# Designing a minibinder for an archaeal S30EA ribosomal protein

The target, an archaeal sigma 54 modulation protein / S30EA ribosomal protein: MEKTEQIQLKGIELLDEKEKKIADKLFDEYYTKIKRKIKNLTSLRIHIKEYNKEGKRKKYSINAETVSSGKIFKANSSDWNFAATIHDVFNKILTQAEHAYHTSDQH

The starting design, a 71-residue minibinder: SEEEFMRKVPGSGFTFRQLKRIFRRAYYRLGKNVKKAARALERRAPNIDMDVANVVVLEVMREIRAEEAAQ

Here is the predicted structure of the unmutated complex.
Amino acid sequence: MEKTEQIQLKGIELLDEKEKKIADKLFDEYYTKIKRKIKNLTSLRIHIKEYNKEGKRKKYSINAETVSSGKIFKANSSDWNFAATIHDVFNKILTQAEHAYHTSDQH
Amino acid sequence: SEEEFMRKVPGSGFTFRQLKRIFRRAYYRLGKNVKKAARALERRAPNIDMDVANVVVLEVMREIRAEEAAQ
Repeated sequence: MEKTEQIQLKGIELLDEKEKKIADKLFDEYYTKIKRKIKNLTSLRIHIKEYNKEGKRKKYSINAETVSSGKIFKANSSDWNFAATIHDVFNKILTQAEHAYHTSDQH
Repeated sequence: SEEEFMRKVPGSGFTFRQLKRIFRRAYYRLGKNVKKAARALERRAPNIDMDVANVVVLEVMREIRAEEAAQ
């Protein structure tokens, strides 16, 4: 089964070619990391939204959700910088997974 | 391009190398926070081209991850 078949994308058609290349690279890299942390991961769901405000730069909103036989992890991030938004949302997912499977961060 | 690395990025007032430095310094100063670093870059270069800003984040984060993996 291909890795990319387990990444469910919504809103990808809103991206230009440069943004799609950034997404393709980073989603693949993070999917690999998430799969290592979450046993029996079945899919990674990603929903991208864009907001254009008059006189301002385009802003992105990304929702991510892991689907597995066990715990569900969800995160959201919004920012003007697309690459930074991707890093932030998946770091939130990885932090949740780390806390859920390890309890070393008490105190 | 590589040759444009030493020239100021249009609309920003900084070279590409300087933009990477601004982001990298902000990242560590602000608790290794990518979003806060990106916002700091925007404050220093408010007219930065979005494609360039994305490349700055992408390249610096790749470099940082490689550095941390080598430790």

The site spans helical surface on the target (from Lys18 to Lys33 and from Phe82 to Asp88), strand residues Tyr60 and Ser77 to Asp79, and loop residues Arg57, Lys58, Trp80 and Asn81. The binder meets it mainly with helices 3 and 4.

All structures here are computed, and every verdict on binding is a prediction drawn from them, not a measurement. Each variant edits the binder and is compared with the best design so far.

## 1. A45L and N54H

Loop residue Ala45 has no lasting contact with the target, while Asn54 in helix 4 touches the target's Ile22 and hydrogen bonds to the backbone of Phe82 and Ala83. What happens with leucine and histidine in their places?

Prediction: The effect is strongly negative, and no reliable bound arrangement emerges. A histidine ring may fit poorly where asparagine meets the backbone, but either edit could be responsible.

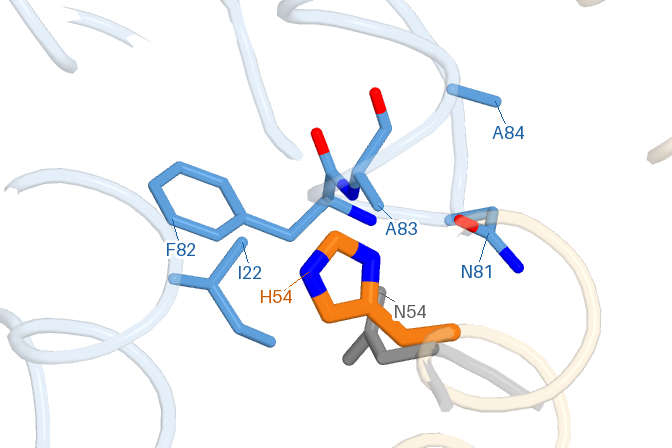
N54H, with the variant laid onto the earlier design's pose, near Ile22 and Asn81 to Ala84; the old side chain is gray, the new one orange and the target's residues blue. Throughout, dashed lines are the polar contacts of just the one model drawn; the description keeps to bonds found in a majority of the models.

## 2. A38M

Ala38 in helix 3 rests against the target's Asn81. How does the longer methionine fare?

Prediction: The effect is negative. Met38 reaches the target's Trp80 as well as Asn81, but the binder's Ile48 loses its backbone hydrogen bond to the target's Arg57. The added bulk may shift the binder away from that loop.

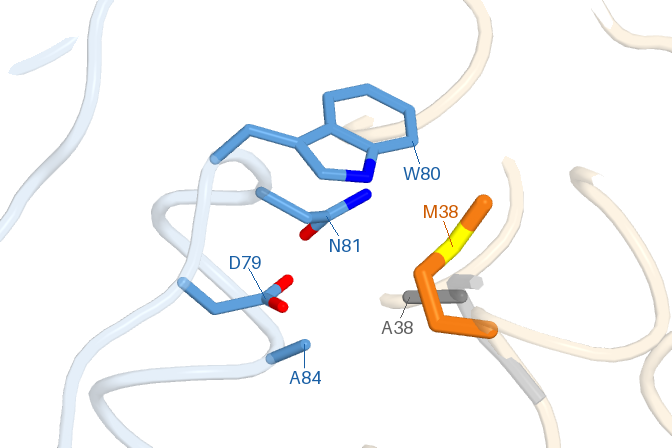
A38M beside the target's Asp79, Trp80, Asn81 and Ala84.

## 3. E42R

Glu42 in helix 3 lies against the target's Trp80 and hydrogen bonds to it. What does reversing its charge do?

Prediction: A large negative effect follows, and the binder cannot be placed with confidence. Arginine cannot accept a hydrogen bond as glutamate does, and it may also be repelled by the target's nearby Arg57.

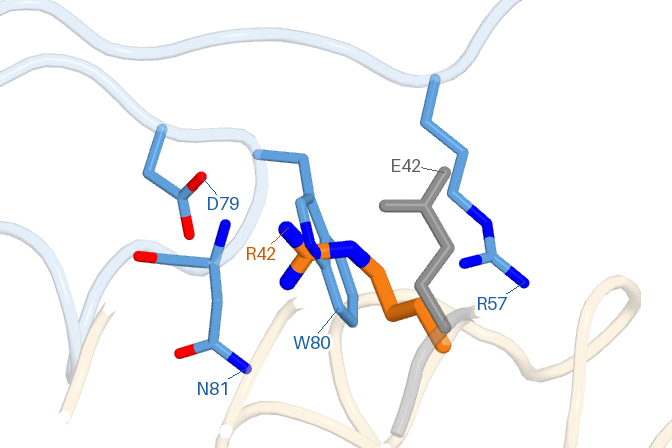
E42R, with the variant laid onto the earlier design's pose, near the target's Arg57, Asp79, Trp80 and Asn81.

## 4. K35I

Lys35 in helix 3 touches the target's Asp79, forms a salt bridge with Asp88 and hydrogen bonds to the backbone of Ser78, while sitting near the like-charged Lys92. What if it becomes isoleucine?

Prediction: The effect is strongly positive, and K35I is carried forward. Ile35 nestles against the target's Asp79, Ala84 and Asp88, and the binder's Val34 now reaches Asp88 too. Compact nonpolar packing and relief from Lys92 probably outweigh the lost polar bonds.

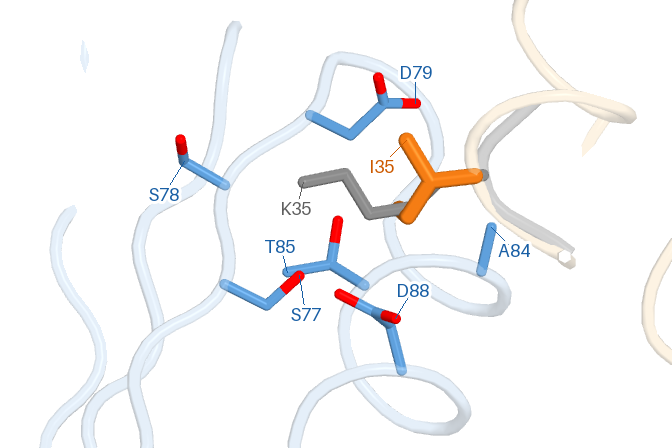
K35I among the target's Ser78, Asp79, Ala84 and Asp88.

## 5. V57N and L58W

In helix 4, Val57 covers the target's Asn81, Ala83 and Ala84, and Leu58 meets Ile22, Leu26 and Ala83. How do asparagine and tryptophan do here?

Prediction: The pair has a strongly negative effect, leaving no trustworthy model of the complex. Asparagine may bury a polar group on a largely nonpolar patch, and tryptophan may crowd it. Their shares cannot be separated.

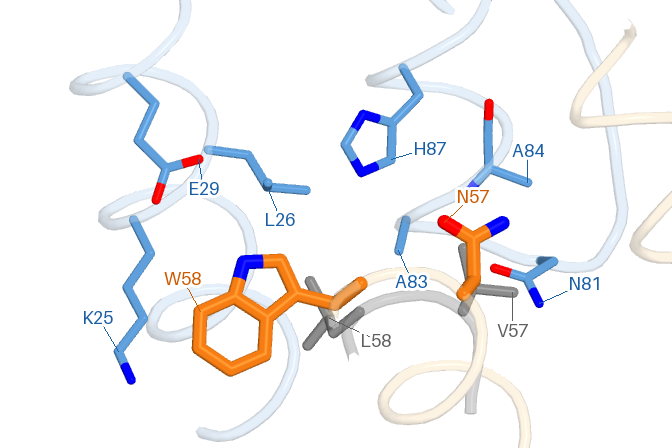
V57N and L58W near the target's Leu26, Asn81, Ala83 and Ala84.

## 6. R39W

Arg39 in helix 3 forms a salt bridge with the target's Asp79. What does tryptophan do in its place?

Prediction: Its effect is negative. Trp39 hydrogen bonds to Asp79, but a neutral ring is probably a poorer partner for that carboxylate than a positive charge.

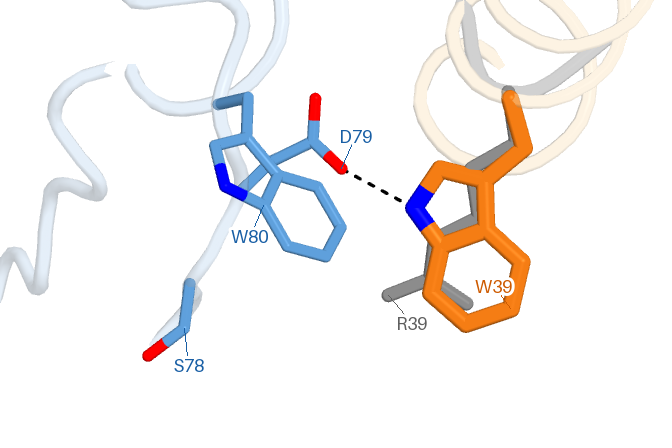
R39W beside the target's Ser78, Asp79 and Trp80.

## 7. A53V

Ala53 in helix 4 sits against the target's Trp80 and makes a backbone hydrogen bond to Asn81. What comes of a change to valine?

Prediction: The effect is large and negative, with no dependable docking of the binder. The helix probably passes too close to the target's loop to admit a branched side chain.

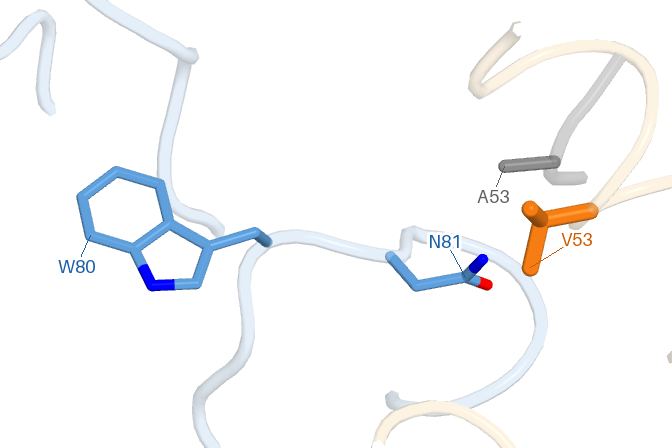
A53V next to the target's Trp80 and Asn81.

## 8. A53L

Leucine branches farther from the backbone than valine. How does it fare in place of Ala53, against the target's Trp80 and Asn81?

Prediction: Again the effect is strongly negative. Leu53 touches Asn81 but loses the Trp80 contact and the backbone hydrogen bond. Although the binder's Asn54 gains packing with Ala83, its Val34, Ala38 and Pro46 lose their contacts with the target's Asp88, Asn81 and Arg57, respectively. Both variants suggest there is little room beyond a methyl group.

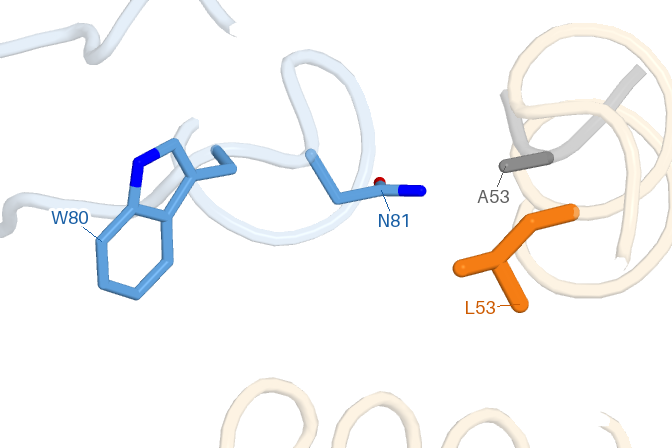
A53L next to the target's Trp80 and Asn81.

## 9. I48L and R65D

Loop residue Ile48 makes a backbone hydrogen bond to the target's Arg57. Arg65 in helix 4 pairs with the target's Glu29 but lies near the positive Lys33. What follows from leucine and aspartate at these positions?

Prediction: The net effect is about neutral, and neither edit is kept. Asp65 forms a salt bridge with Lys33 in place of the one with Glu29, while the binder's Leu48 and Pro46 both lose their hold on Arg57. Gains and losses may cancel.

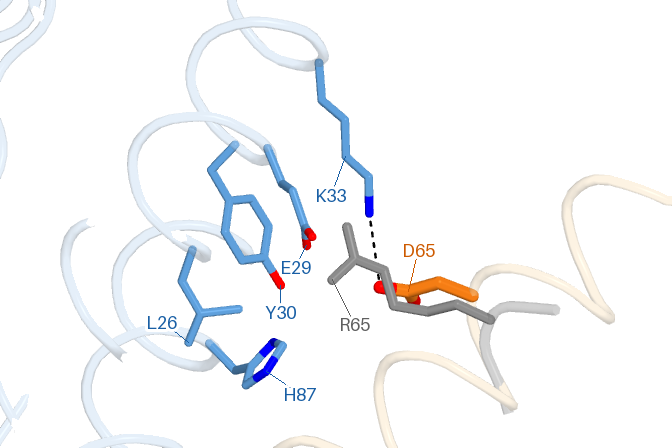
R65D near the target's Glu29, Tyr30 and Lys33.

## 10. R62D

Arg62 in helix 4 lies close to the target's Lys25, another positive residue. What does aspartate change?

Prediction: The effect is positive, so R62D joins K35I in the best design so far. Asp62 forms a salt bridge with Lys25. Turning repulsion into attraction seems to outweigh new like-charge pairings, of Asp62 with the target's Glu29 and of the binder's Arg65 with Lys25.

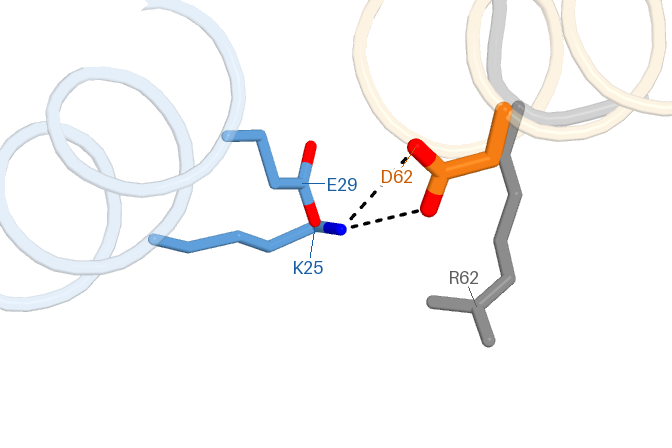
R62D facing the target's Lys25 and Glu29.

## 11. F16L and N33D

Neither Phe16 in helix 2 nor loop residue Asn33 keeps contact with the target. What do leucine and aspartate do there?

Prediction: The effect is essentially nil, and the edits are dropped. Both new residues also stay off the target, which probably explains the indifference.

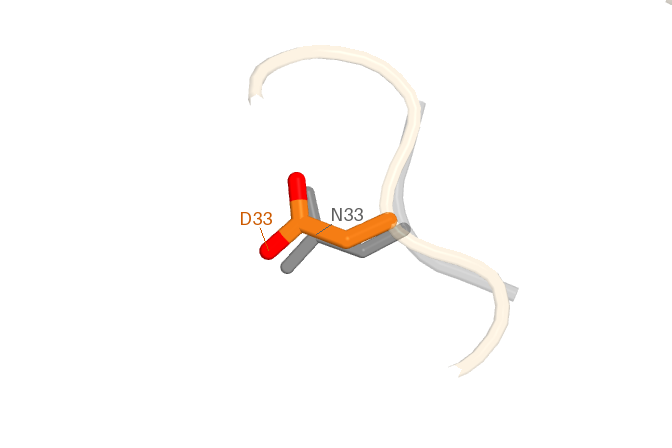
N33D, with no target residue close enough to be drawn.

## 12. I35A

Ile35 in helix 3 lies against the target's Asp79, Ala84 and Asp88. What happens when it shrinks to alanine?

Prediction: Trimming it has a negative effect, so isoleucine stays. Ala35 touches only Asp88. This suggests that isoleucine helps by filling space, beyond simply removing the original lysine's charge.

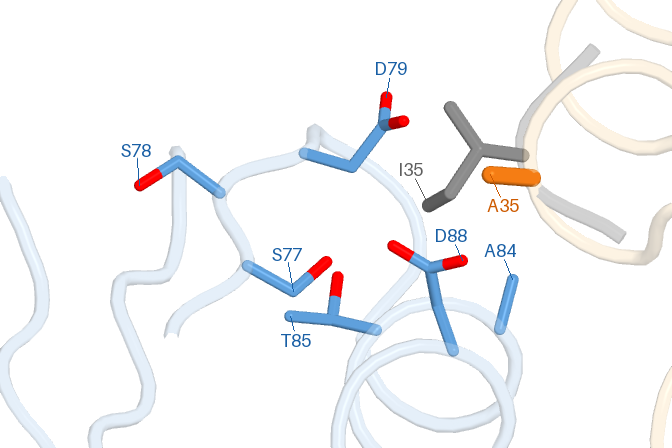
I35A among the target's Asp79, Ala84, Thr85 and Asp88.

## 13. L30F

Leu30 in helix 2 has no regular contact with the target. Does phenylalanine make a difference?

Prediction: The effect is neutral, and leucine remains. The ring does not engage the target either.

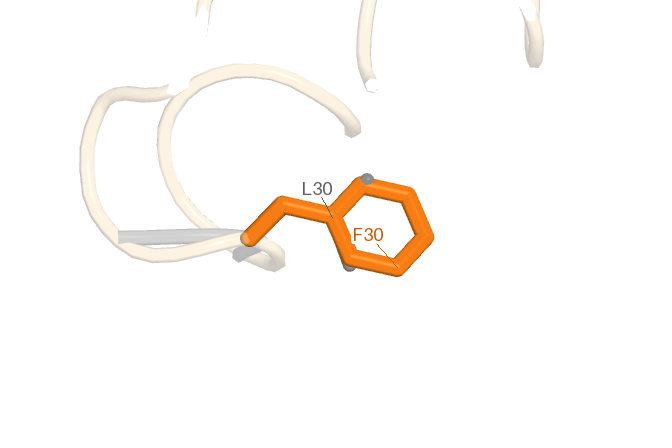
L30F, with no target residue close enough to be drawn.

## 14. A38S and N54E

Ala38 in helix 3 touches the target's Asn81, and Asn54 in helix 4 meets Ile22 and bonds to the backbone of Phe82 and Ala83. How do serine and glutamate fare together?

Prediction: Their effect is strongly negative. Ser38 only grazes the target's Asp79, Asn81 and Ala84, while Glu54 keeps the backbone bonds and presses against Ile22, Phe82 and Ala83. The binder's Glu42 gains a salt bridge with the target's Arg57, but Pro46 and Ile48 lose their bonds to it, and Val34 leaves the target's Asp88. The longer, charged glutamate may displace the binder, though this variant does not isolate it.

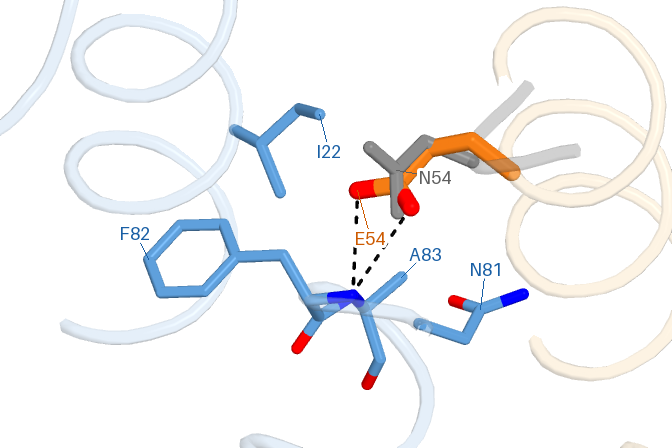
N54E beside the target's Ile22, Asn81, Phe82 and Ala83.

## 15. R43E

Arg43 in helix 3 forms no persistent contact with the target. What does the opposite charge do?

Prediction: Little effect results, and the edit is not kept. Glu43 finds no partner, and the binder's Leu58 loses touch with the target's Ala83 at no evident cost.

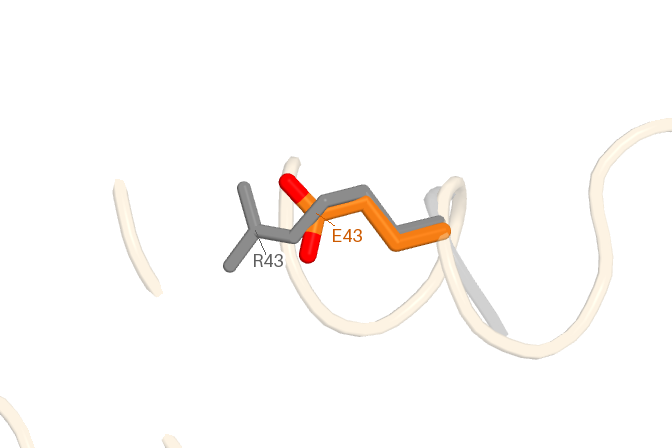
R43E, with no target residue close enough to be drawn.

## 16. G11A

Gly11 in helix 1 stays clear of the target. What does adding a methyl group do?

Prediction: The effect is negligible, so glycine stays. Ala11 is also off the interface, and the binder's Lys8 moves near the target's like-charged Lys18 without apparent penalty.

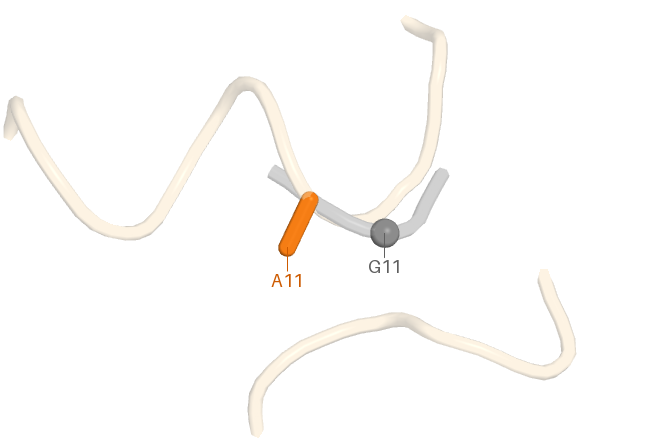
G11A, with no target residue close enough to be drawn.

## 17. P10A and A38S

Pro10 in helix 1 makes no lasting contact with the target, and Ala38 in helix 3 rests on the target's Asn81. What happens with alanine and serine, respectively?

Prediction: Together they have a positive effect, and both are kept. Ala10 stays off the target, while Ser38 hydrogen bonds to Asp79 and Trp80, including a backbone bond to Trp80. The binder's Glu42 trades its hydrogen bond to Trp80 for a salt bridge with the target's Arg57, and Lys8 approaches the target's Lys18.

Serine may add polar bonds without methionine's bulk, and alanine may steady helix 1, but neither is tested alone. Serine's presence here also points suspicion toward N54E in variant 14.

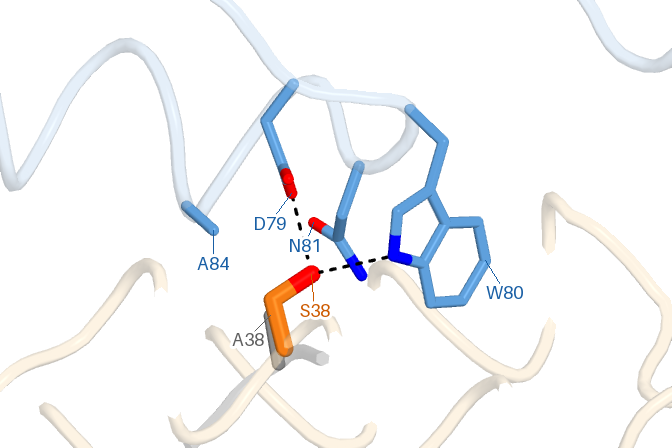
A38S beside the target's Asp79, Trp80, Asn81 and Ala84.

## The best design overall

Variant 17 carries P10A, K35I, A38S and R62D. It has a confidently modelled interface and is predicted to bind far better than the starting design.

Its sequence: SEEEFMRKVAGSGFTFRQLKRIFRRAYYRLGKNVIKASRALERRAPNIDMDVANVVVLEVMDEIRAEEAAQ

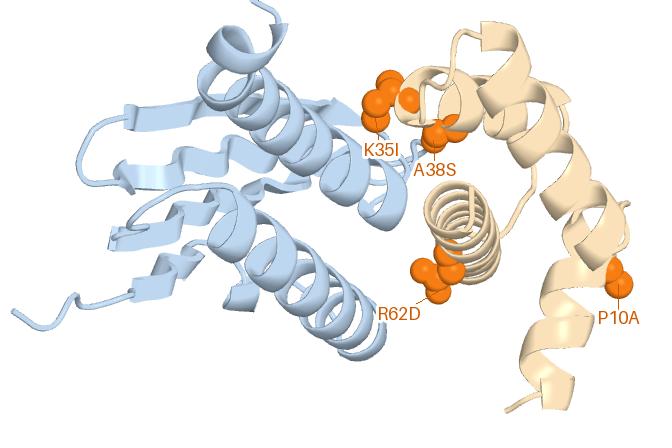
The whole final complex, with the target pale blue, the binder pale orange and the side chains that differ from the start as orange spheres.

## What does this target want from a binder?

The predictions favor a close fit around the target's Asp79 to Ala84. On binder helix 3, that means a space-filling nonpolar isoleucine at 35 and a small residue at 38, where serine can hydrogen bond. On helix 4, they favor alanine at 53 and keeping Asn54, Val57 and Leu58, although those three are changed only in paired edits.

Around this core, they favor complementary charges: binder Arg39 for the target's Asp79, Glu42 for Arg57 beside Trp80, and Asp62 for Lys25. They argue against bulk at 38 or 53, tryptophan at 39, arginine at 42 or 62, and lysine or alanine at 35. The edits tried at 11, 16, 30, 33 and 43, away from the interface, make little predicted difference.